# Mutating a nanobody against nicotinate-nucleotide adenylyltransferase

The target was nicotinate-nucleotide adenylyltransferase from Flavobacteriaceae.

Target sequence: MVAFVVQLYAQDPIQLPEITVVAKNYKYLNQTDSKDATLPVKLLQQKVANYDVKSQDFYSENYDYYTVSFYIPEGKVFAEYDSEGNIIRTIERYKDIALPKEITSAILKRFPKWTITKDIYLIRYNEKDGSKMKYKIALENGMERLKVKLDGAGNFL

Starting nanobody, numbered sequentially: EVQLVESGGGLVQPGGSLRLSCAASGVTFSDYIMGWFRQAPGKGREFVATHLKIFGEGRTNYADSVKGRFTISRDNAGNSVYLQMNSLRAEDTAVYYCLFGVPVDADLGPPNNYWGQGTQVTVSS

The two are predicted to dock like this:
Amino acid sequence: MVAFVVQLYAQDPIQLPEITVVAKNYKYLNQTDSKDATLPVKLLQQKVANYDVKSQDFYSENYDYYTVSFYIPEGKVFAEYDSEGNIIRTIERYKDIALPKEITSAILKRFPKWTITKDIYLIRYNEKDGSKMKYKIALENGMERLKVKLDGAGNFL
Amino acid sequence: EVQLVESGGGLVQPGGSLRLSCAASGVTFSDYIMGWFRQAPGKGREFVATHLKIFGEGRTNYADSVKGRFTISRDNAGNSVYLQMNSLRAEDTAVYYCLFGVPVDADLGPPNNYWGQGTQVTVSS
């Protein structure tokens, strides 16, 4: 009687380094991601977090940090990476993006007859201090023009 | 094409001060980094200090070995950077090179980095 061995070819789960890279820069994503951010901003931030500086032709172990720029039609990110690929700090600037409800509500409450015509969204991130966010908003009412600034929580500055 | 001219090197006693200057010409970029690297004889080039200009604002970084002793600053009107070196030590002896660079574009790859000819700093009794 011939015994049959069950031939299961279990594939090892692919242990792709992308999980490690995402975990390495997860603090940046956690600090800069907003539930209300538009998809292009979120996708750009994910690209920044997943950028593998060590795989680049310009990489050298002799450099202490690397400054990399990222572009989309809506804005720009400058990211500084250490030699291990950790994000040290970033500066992000976006133009004319959809504003969070908290921001638009605060503006409409204080300036009910004014129209938002332009916005600039600024994010500064630092590994030690986390993130700070600012909105610069252009308002118009007929011929009158006003510029206001708010923080990430919607407080006027 | 960006061109860099360094000046201000020389011989100084320990504890002395020097101020290095780097003037950039041919700059067409609004966002860029300038800074200083140094190379002692028989050693590789070492980072000293940088000034990153982003969105009209400046940021500085320093090597740990020079923090509190060296200060990098930028010309308000031009494309020049300065390195004020105080409390100089023998280990600061090196050729100091000015760097001009733009951030690497993640999609397009690195732009050219530009280096000055170097200026000698010698700290000796």

Binding was never measured; every structure and outcome described here was a computed prediction.

## Mutant 1: F55P/D105S

The binder's Phe55, in CDR2, became proline, and Asp105, in CDR3, became serine. Neither had assignable contacts, because the starting design could not be placed reliably on the target. The pair was predicted to make the nanobody bind worse. The mutant's placement was also uncertain, so contacts offered no explanation.

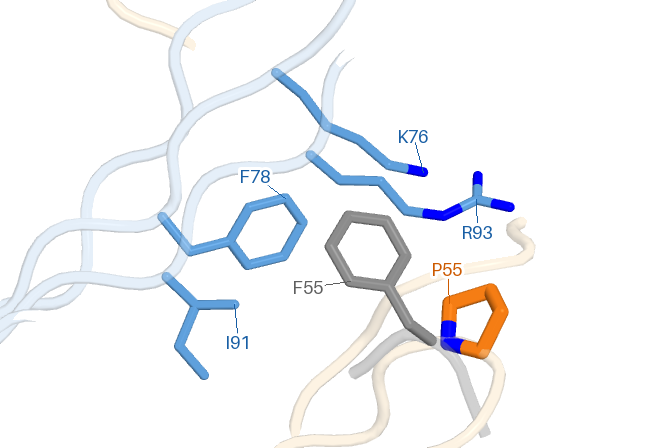
F55P, with the old side chain in gray, the new one in orange, and target Lys76, Phe78, Ile91 and Arg93 in blue. Here and below, any dashes link polar atoms that lie close in one sampled model; only those that persist from model to model count as bonds in the text.

## Mutant 2: P103E/D105E

Glutamate replaced both Pro103 and Asp105 in the starting CDR3, whose partners were unknown. With these mutations, the binder's computed affinity fell. The loop had traded a rigid residue for extra negative charge, but no dependable complex emerged to show whether that mattered.

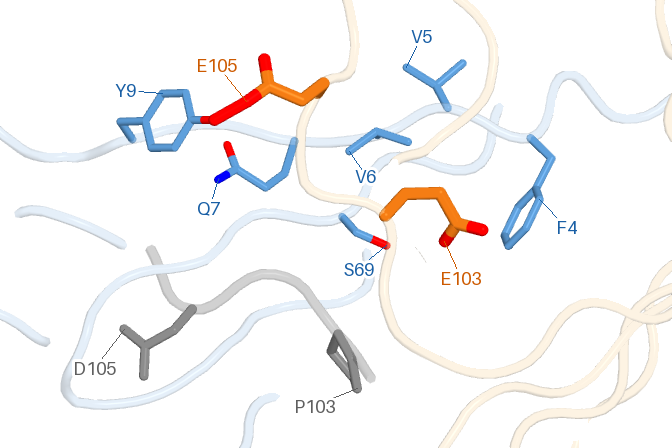
P103E/D105E with target Phe4, Val5, Val6, Gln7, Tyr9 and Ser69.

## Mutant 3: F55I/A106Q

Binder Phe55 became a branched isoleucine, and Ala106 in CDR3 a longer, polar glutamine; neither had established contacts. For this variant, predicted affinity declined. Its binding mode remained unresolved, as did the cause.

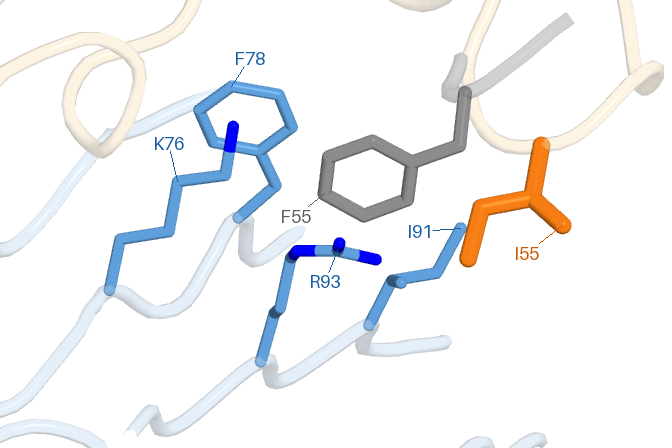
F55I with target Lys76, Phe78, Ile91 and Arg93.

## Mutant 4: I33E/I54V/F55I/D107Q

Still without known contacts, the binder gained a charge in CDR1, had two hydrophobic CDR2 side chains trimmed, and lost a charge in CDR3. The upshot was weaker modelled binding. Again there was no trustworthy interface to interpret, and the starting design remained the running best.

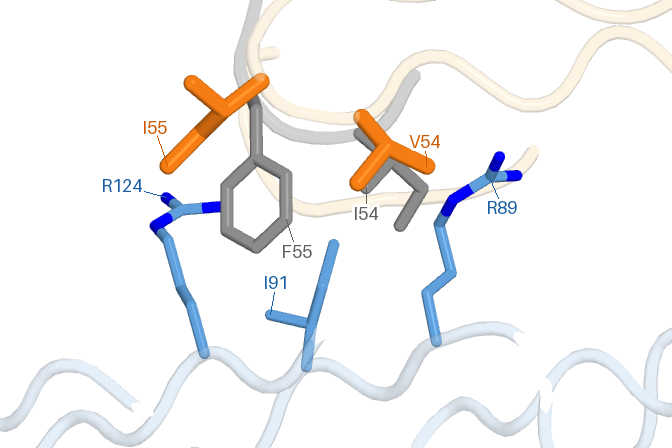
I54V/F55I with target Arg89, Ile91 and Arg124.

## Mutant 5: D31E/R59W

Binder Asp31 in CDR1 was lengthened to glutamate, and Arg59 in CDR2 became tryptophan. Neither had a defined partner. Predicted affinity was classed as greatly improved, and this mutant became the running best.

The nanobody now had a credible position. Glu31 lay against target Phe78, while Trp59 covered target Phe78, Glu80, Arg89, Thr90 and Ile91. The broad indole plausibly anchored CDR2 on these strands, where arginine could have been repelled by target Arg89, although neither mutation was tested alone.

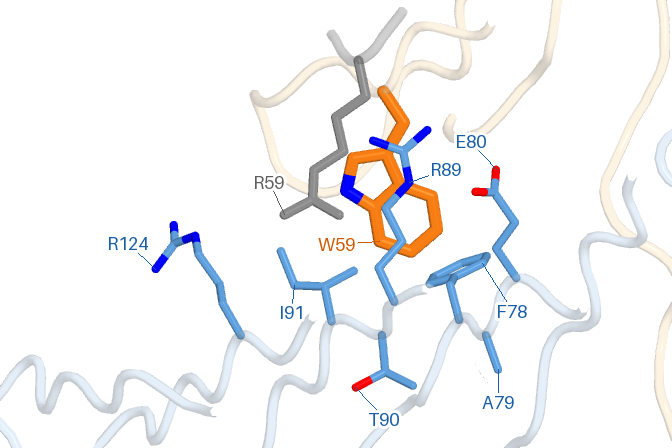
R59W with target Phe78, Glu80, Arg89, Thr90 and Ile91.

## Mutant 6: L52I/F55W/W59R/D105V

Binder Trp59 reverted to arginine, alongside three other mutations. Leu52 in CDR2 had grazed target Thr67, Phe55 had rested on target Lys76, Phe78, Ile91, Glu92 and Arg93, and Asp105 had just reached target Ser69 and Tyr71. According to the prediction, the binder became far worse at holding the target. It lost its defined position. Removal of the indole was a likely cause, though crowding by Trp55 or either remaining mutation could have contributed.

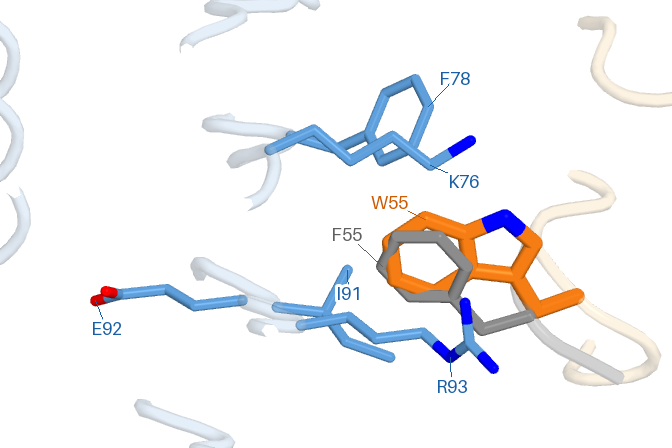
F55W with target Lys76, Phe78, Ile91, Glu92 and Arg93.

## Mutant 7: V104I/D105H

In CDR3, Val104 became isoleucine and Asp105 histidine. Val104 had touched target Phe58 and Val68 and formed backbone hydrogen bonds with target Thr67 and Ser69; Asp105 had only brushed target Ser69 and Tyr71. The pair was predicted to make the nanobody bind better and was carried forward.

Ile104 kept valine's contacts, and His105 settled against target Tyr71. An extra methyl group may have filled the hydrophobic patch more fully, while the imidazole probably suited an aromatic neighbor better than a carboxylate had.

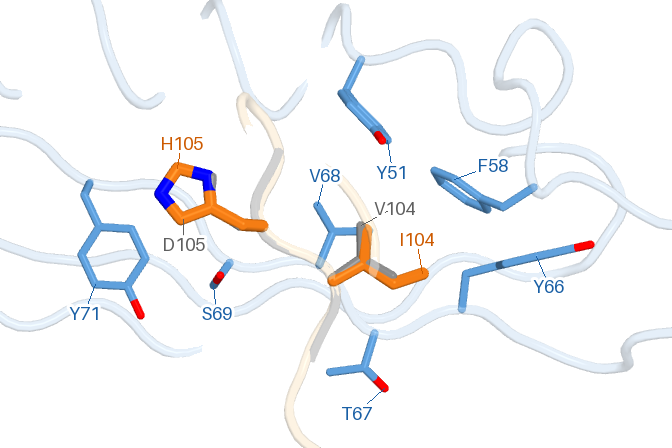
V104I/D105H with target Phe58, Thr67, Val68, Ser69 and Tyr71.

## Mutant 8: E31D/F55Q/E57F/G58Y

Binder position 31 returned to aspartate, and three CDR2 residues changed. Glu31 had touched target Phe78 and formed a salt bridge with target Lys76, while Glu57 had paired with target Arg124. Phe55 had lain across target Lys76, Phe78, Ile91 and Arg93, and Gly58 had no lasting partner. With all four mutations, computed affinity rose, giving a new running best.

Gln55 hydrogen-bonded to target Lys76 and Arg93 while still touching Phe78 and Ile91, apparently satisfying both a hydrophobic patch and its charged rim. Binder Phe57 leaned on target Ile91 and Arg124, Asp31 retained the Phe78 contact, and Tyr58 made no persistent contact. Framework Phe37, Phe47 and Asn61 engaged target Tyr63, Asp64 and Arg89, respectively. These gains seemingly outweighed the loss of both salt bridges and some packing elsewhere.

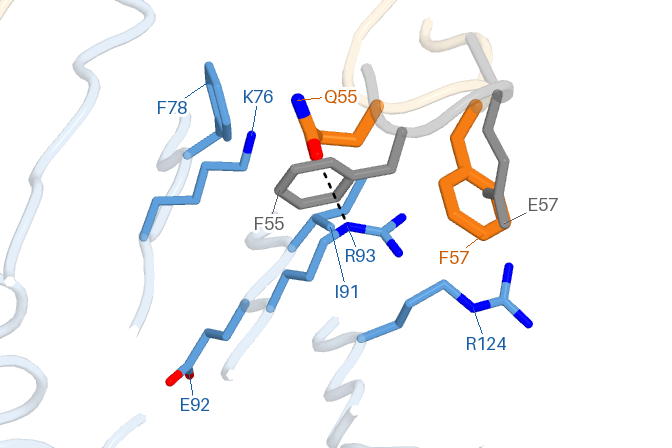
F55Q/E57F with target Lys76, Phe78, Ile91, Arg93 and Arg124.

## Mutant 9: I54V/Q55F

Binder Ile54 was shortened to valine, and Gln55 reverted to phenylalanine. Both had touched target Phe78 and Ile91, with Gln55 also bonding to target Lys76 and Arg93. For this variant, predicted affinity declined.

Val54 kept the same partners and Phe55 packed broadly, but the glutamine's hydrogen bonds disappeared, as did framework contacts with target Tyr63 and Asp64. This suggested that an amide suited the charged rim better than a ring, although the smaller valine may have shared the blame.

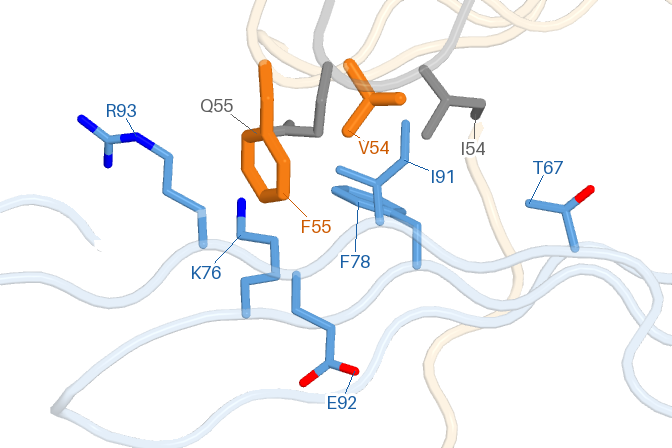
I54V/Q55F with target Lys76, Phe78, Ile91 and Arg93.

## Mutant 10: F57D/P103Y

Aspartate replaced binder Phe57, which had contacted target Ile91 and Arg124, and tyrosine replaced Pro103, which had contacted target Thr67 and Phe78. The result was much weaker modelled binding.

Asp57 formed a salt bridge with target Arg124 and Tyr103 additionally reached target Ser69, but position 57 left target Ile91, and Gln55 lost its hydrophobic contacts. The charge pair probably could not compensate for lost packing, a less constrained CDR3, or both.

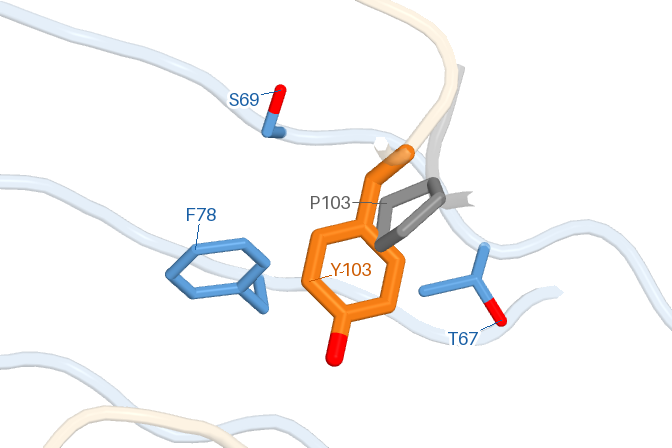
P103Y with target Thr67, Ser69 and Phe78.

## Mutant 11: L52Y/P110I

Binder Leu52, beside target Thr67, became tyrosine, and CDR3 Pro110, against target Phe58, became isoleucine. Predicted affinity was classed as severely compromised.

Tyr52 hydrogen-bonded to target Glu80, but Ile110 found no stable partner and Trp59 lost target Thr90. The bulky tyrosine may have disturbed CDR2 packing while removal of proline loosened CDR3.

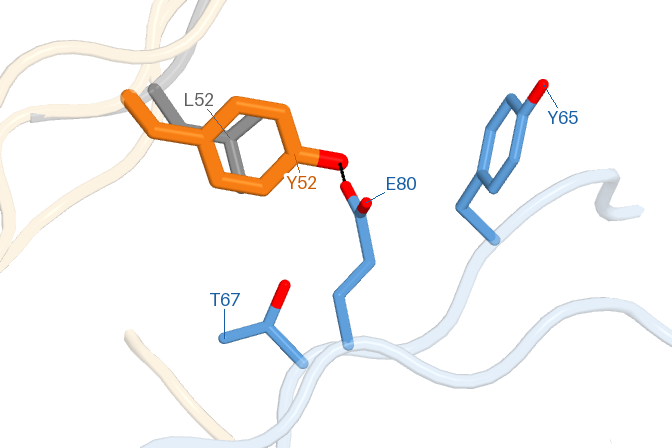
L52Y with target Tyr65, Thr67 and Glu80.

## Mutant 12: P103S/I104P

Binder Pro103, on target Thr67 and Phe78, became serine. Proline replaced Ile104, which had touched target Phe58 and Val68 and paired with the backbone of Thr67 and Ser69. According to the prediction, the binder held the target far less well.

Ser103 exchanged target Phe78 for Val68, and Pro104 lost both its Val68 contact and the bond to Thr67. Proline has no backbone NH to donate, which likely disrupted pairing with the target strand.

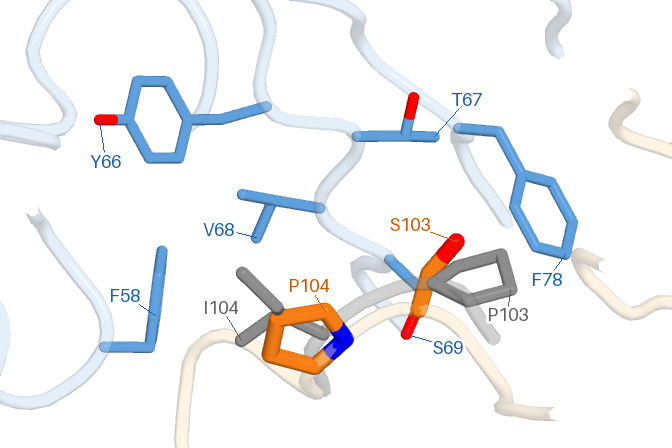
P103S/I104P with target Phe58, Thr67, Val68, Ser69 and Phe78.

## Mutant 13: L52Q/F57L/I104L/N113S

Leucine replaced binder Phe57, on target Ile91 and Arg124, and Ile104, on target Phe58 and Val68. Leu52, beside target Thr67, became glutamine, and CDR3 Asn113, skimming target Tyr63, became serine. Together these were predicted to make the nanobody bind worse.

Gln52 hydrogen-bonded to target Thr67 and Glu80, and both leucines retained their predecessors' packing partners. However, position 104 lost a hydrogen bond to target Ser69, Ile54 lost target Ile91, and Ser113 was disengaged. These mixed changes singled out no cause.

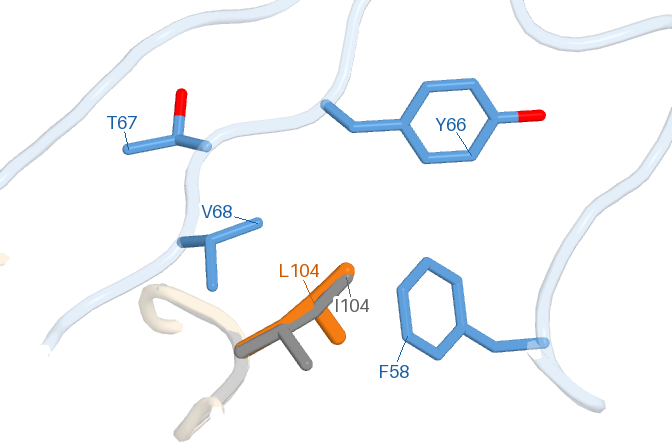
I104L with target Phe58, Tyr66, Thr67 and Val68.

## Mutant 14: D31N/Q55R/F57L/P103V

Binder Asp31, Gln55 and Pro103 had all touched target Phe78, and Phe57 had rested on target Ile91 and Arg124. With these four replaced, computed affinity fell sharply. The binder could no longer be placed reliably. Arg55 might have been repelled by target Lys76 and Arg93, especially with binder position 31 neutralized, but no contacts were available to support this.

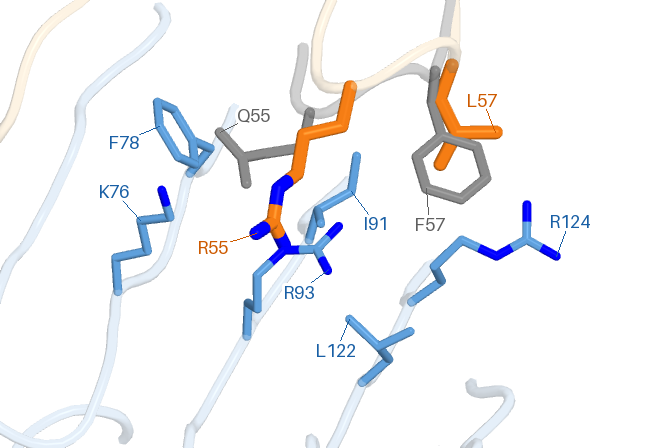
Q55R/F57L with target Lys76, Phe78, Ile91, Arg93 and Arg124.

## Mutant 15: I54A/H105F

Binder Ile54, spanning target Phe78 and Ile91, became alanine, and His105, against target Tyr71, became phenylalanine. For this variant, predicted affinity declined steeply.

Phe105 still met target Tyr71, but Ala54 reached only Phe78, and framework contacts with target Tyr63 and Asp64 vanished. A gap left by the short alanine was a plausible cause, though H105F could not be excluded.

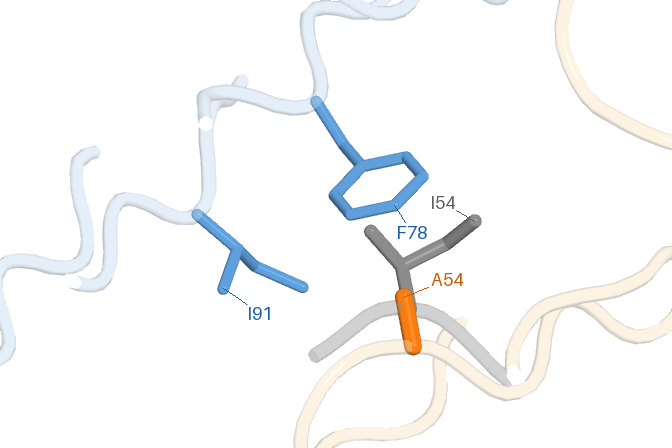
I54A with target Phe78 and Ile91.

## What the predictions favored

The best design overall was mutant 8, which differed from the start by F55Q/E57F/G58Y/R59W/V104I/D105H. It had a confidently modelled interface and far better predicted binding than the starting nanobody.

Final sequence: EVQLVESGGGLVQPGGSLRLSCAASGVTFSDYIMGWFRQAPGKGREFVATHLKIQGFYWTNYADSVKGRFTISRDNAGNSVYLQMNSLRAEDTAVYYCLFGVPIHADLGPPNNYWGQGTQVTVSS

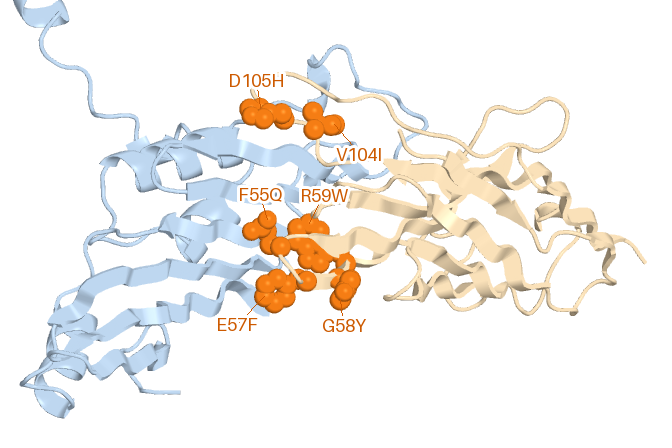
The final complex, with the target in pale blue, the binder in pale orange, and side chains that differ from the start as orange spheres.

The predictions favored a binder that covered the target's strands around Phe78 and Ile91 with substantial hydrophobic side chains: Ile54, Phe57 and Trp59, with Leu52 alongside. At binder position 55, they favored a neutral amide able to bond with target Lys76 and Arg93. In CDR3, the preferred arrangement paired the Ile104 backbone with target Thr67 and Ser69, supported by Pro103, Pro110, His105 against target Tyr71, and a salt bridge from Asp107 to target Lys47.

Disfavored mutants included those that shrank binder position 54, put arginine at 55 or 59, put proline at 104, or removed Pro103 or Pro110. New polar bonds at 52 or 57 did not rescue mutants that lost packing. Because mutations always came in groups, each single-position preference remained an inference.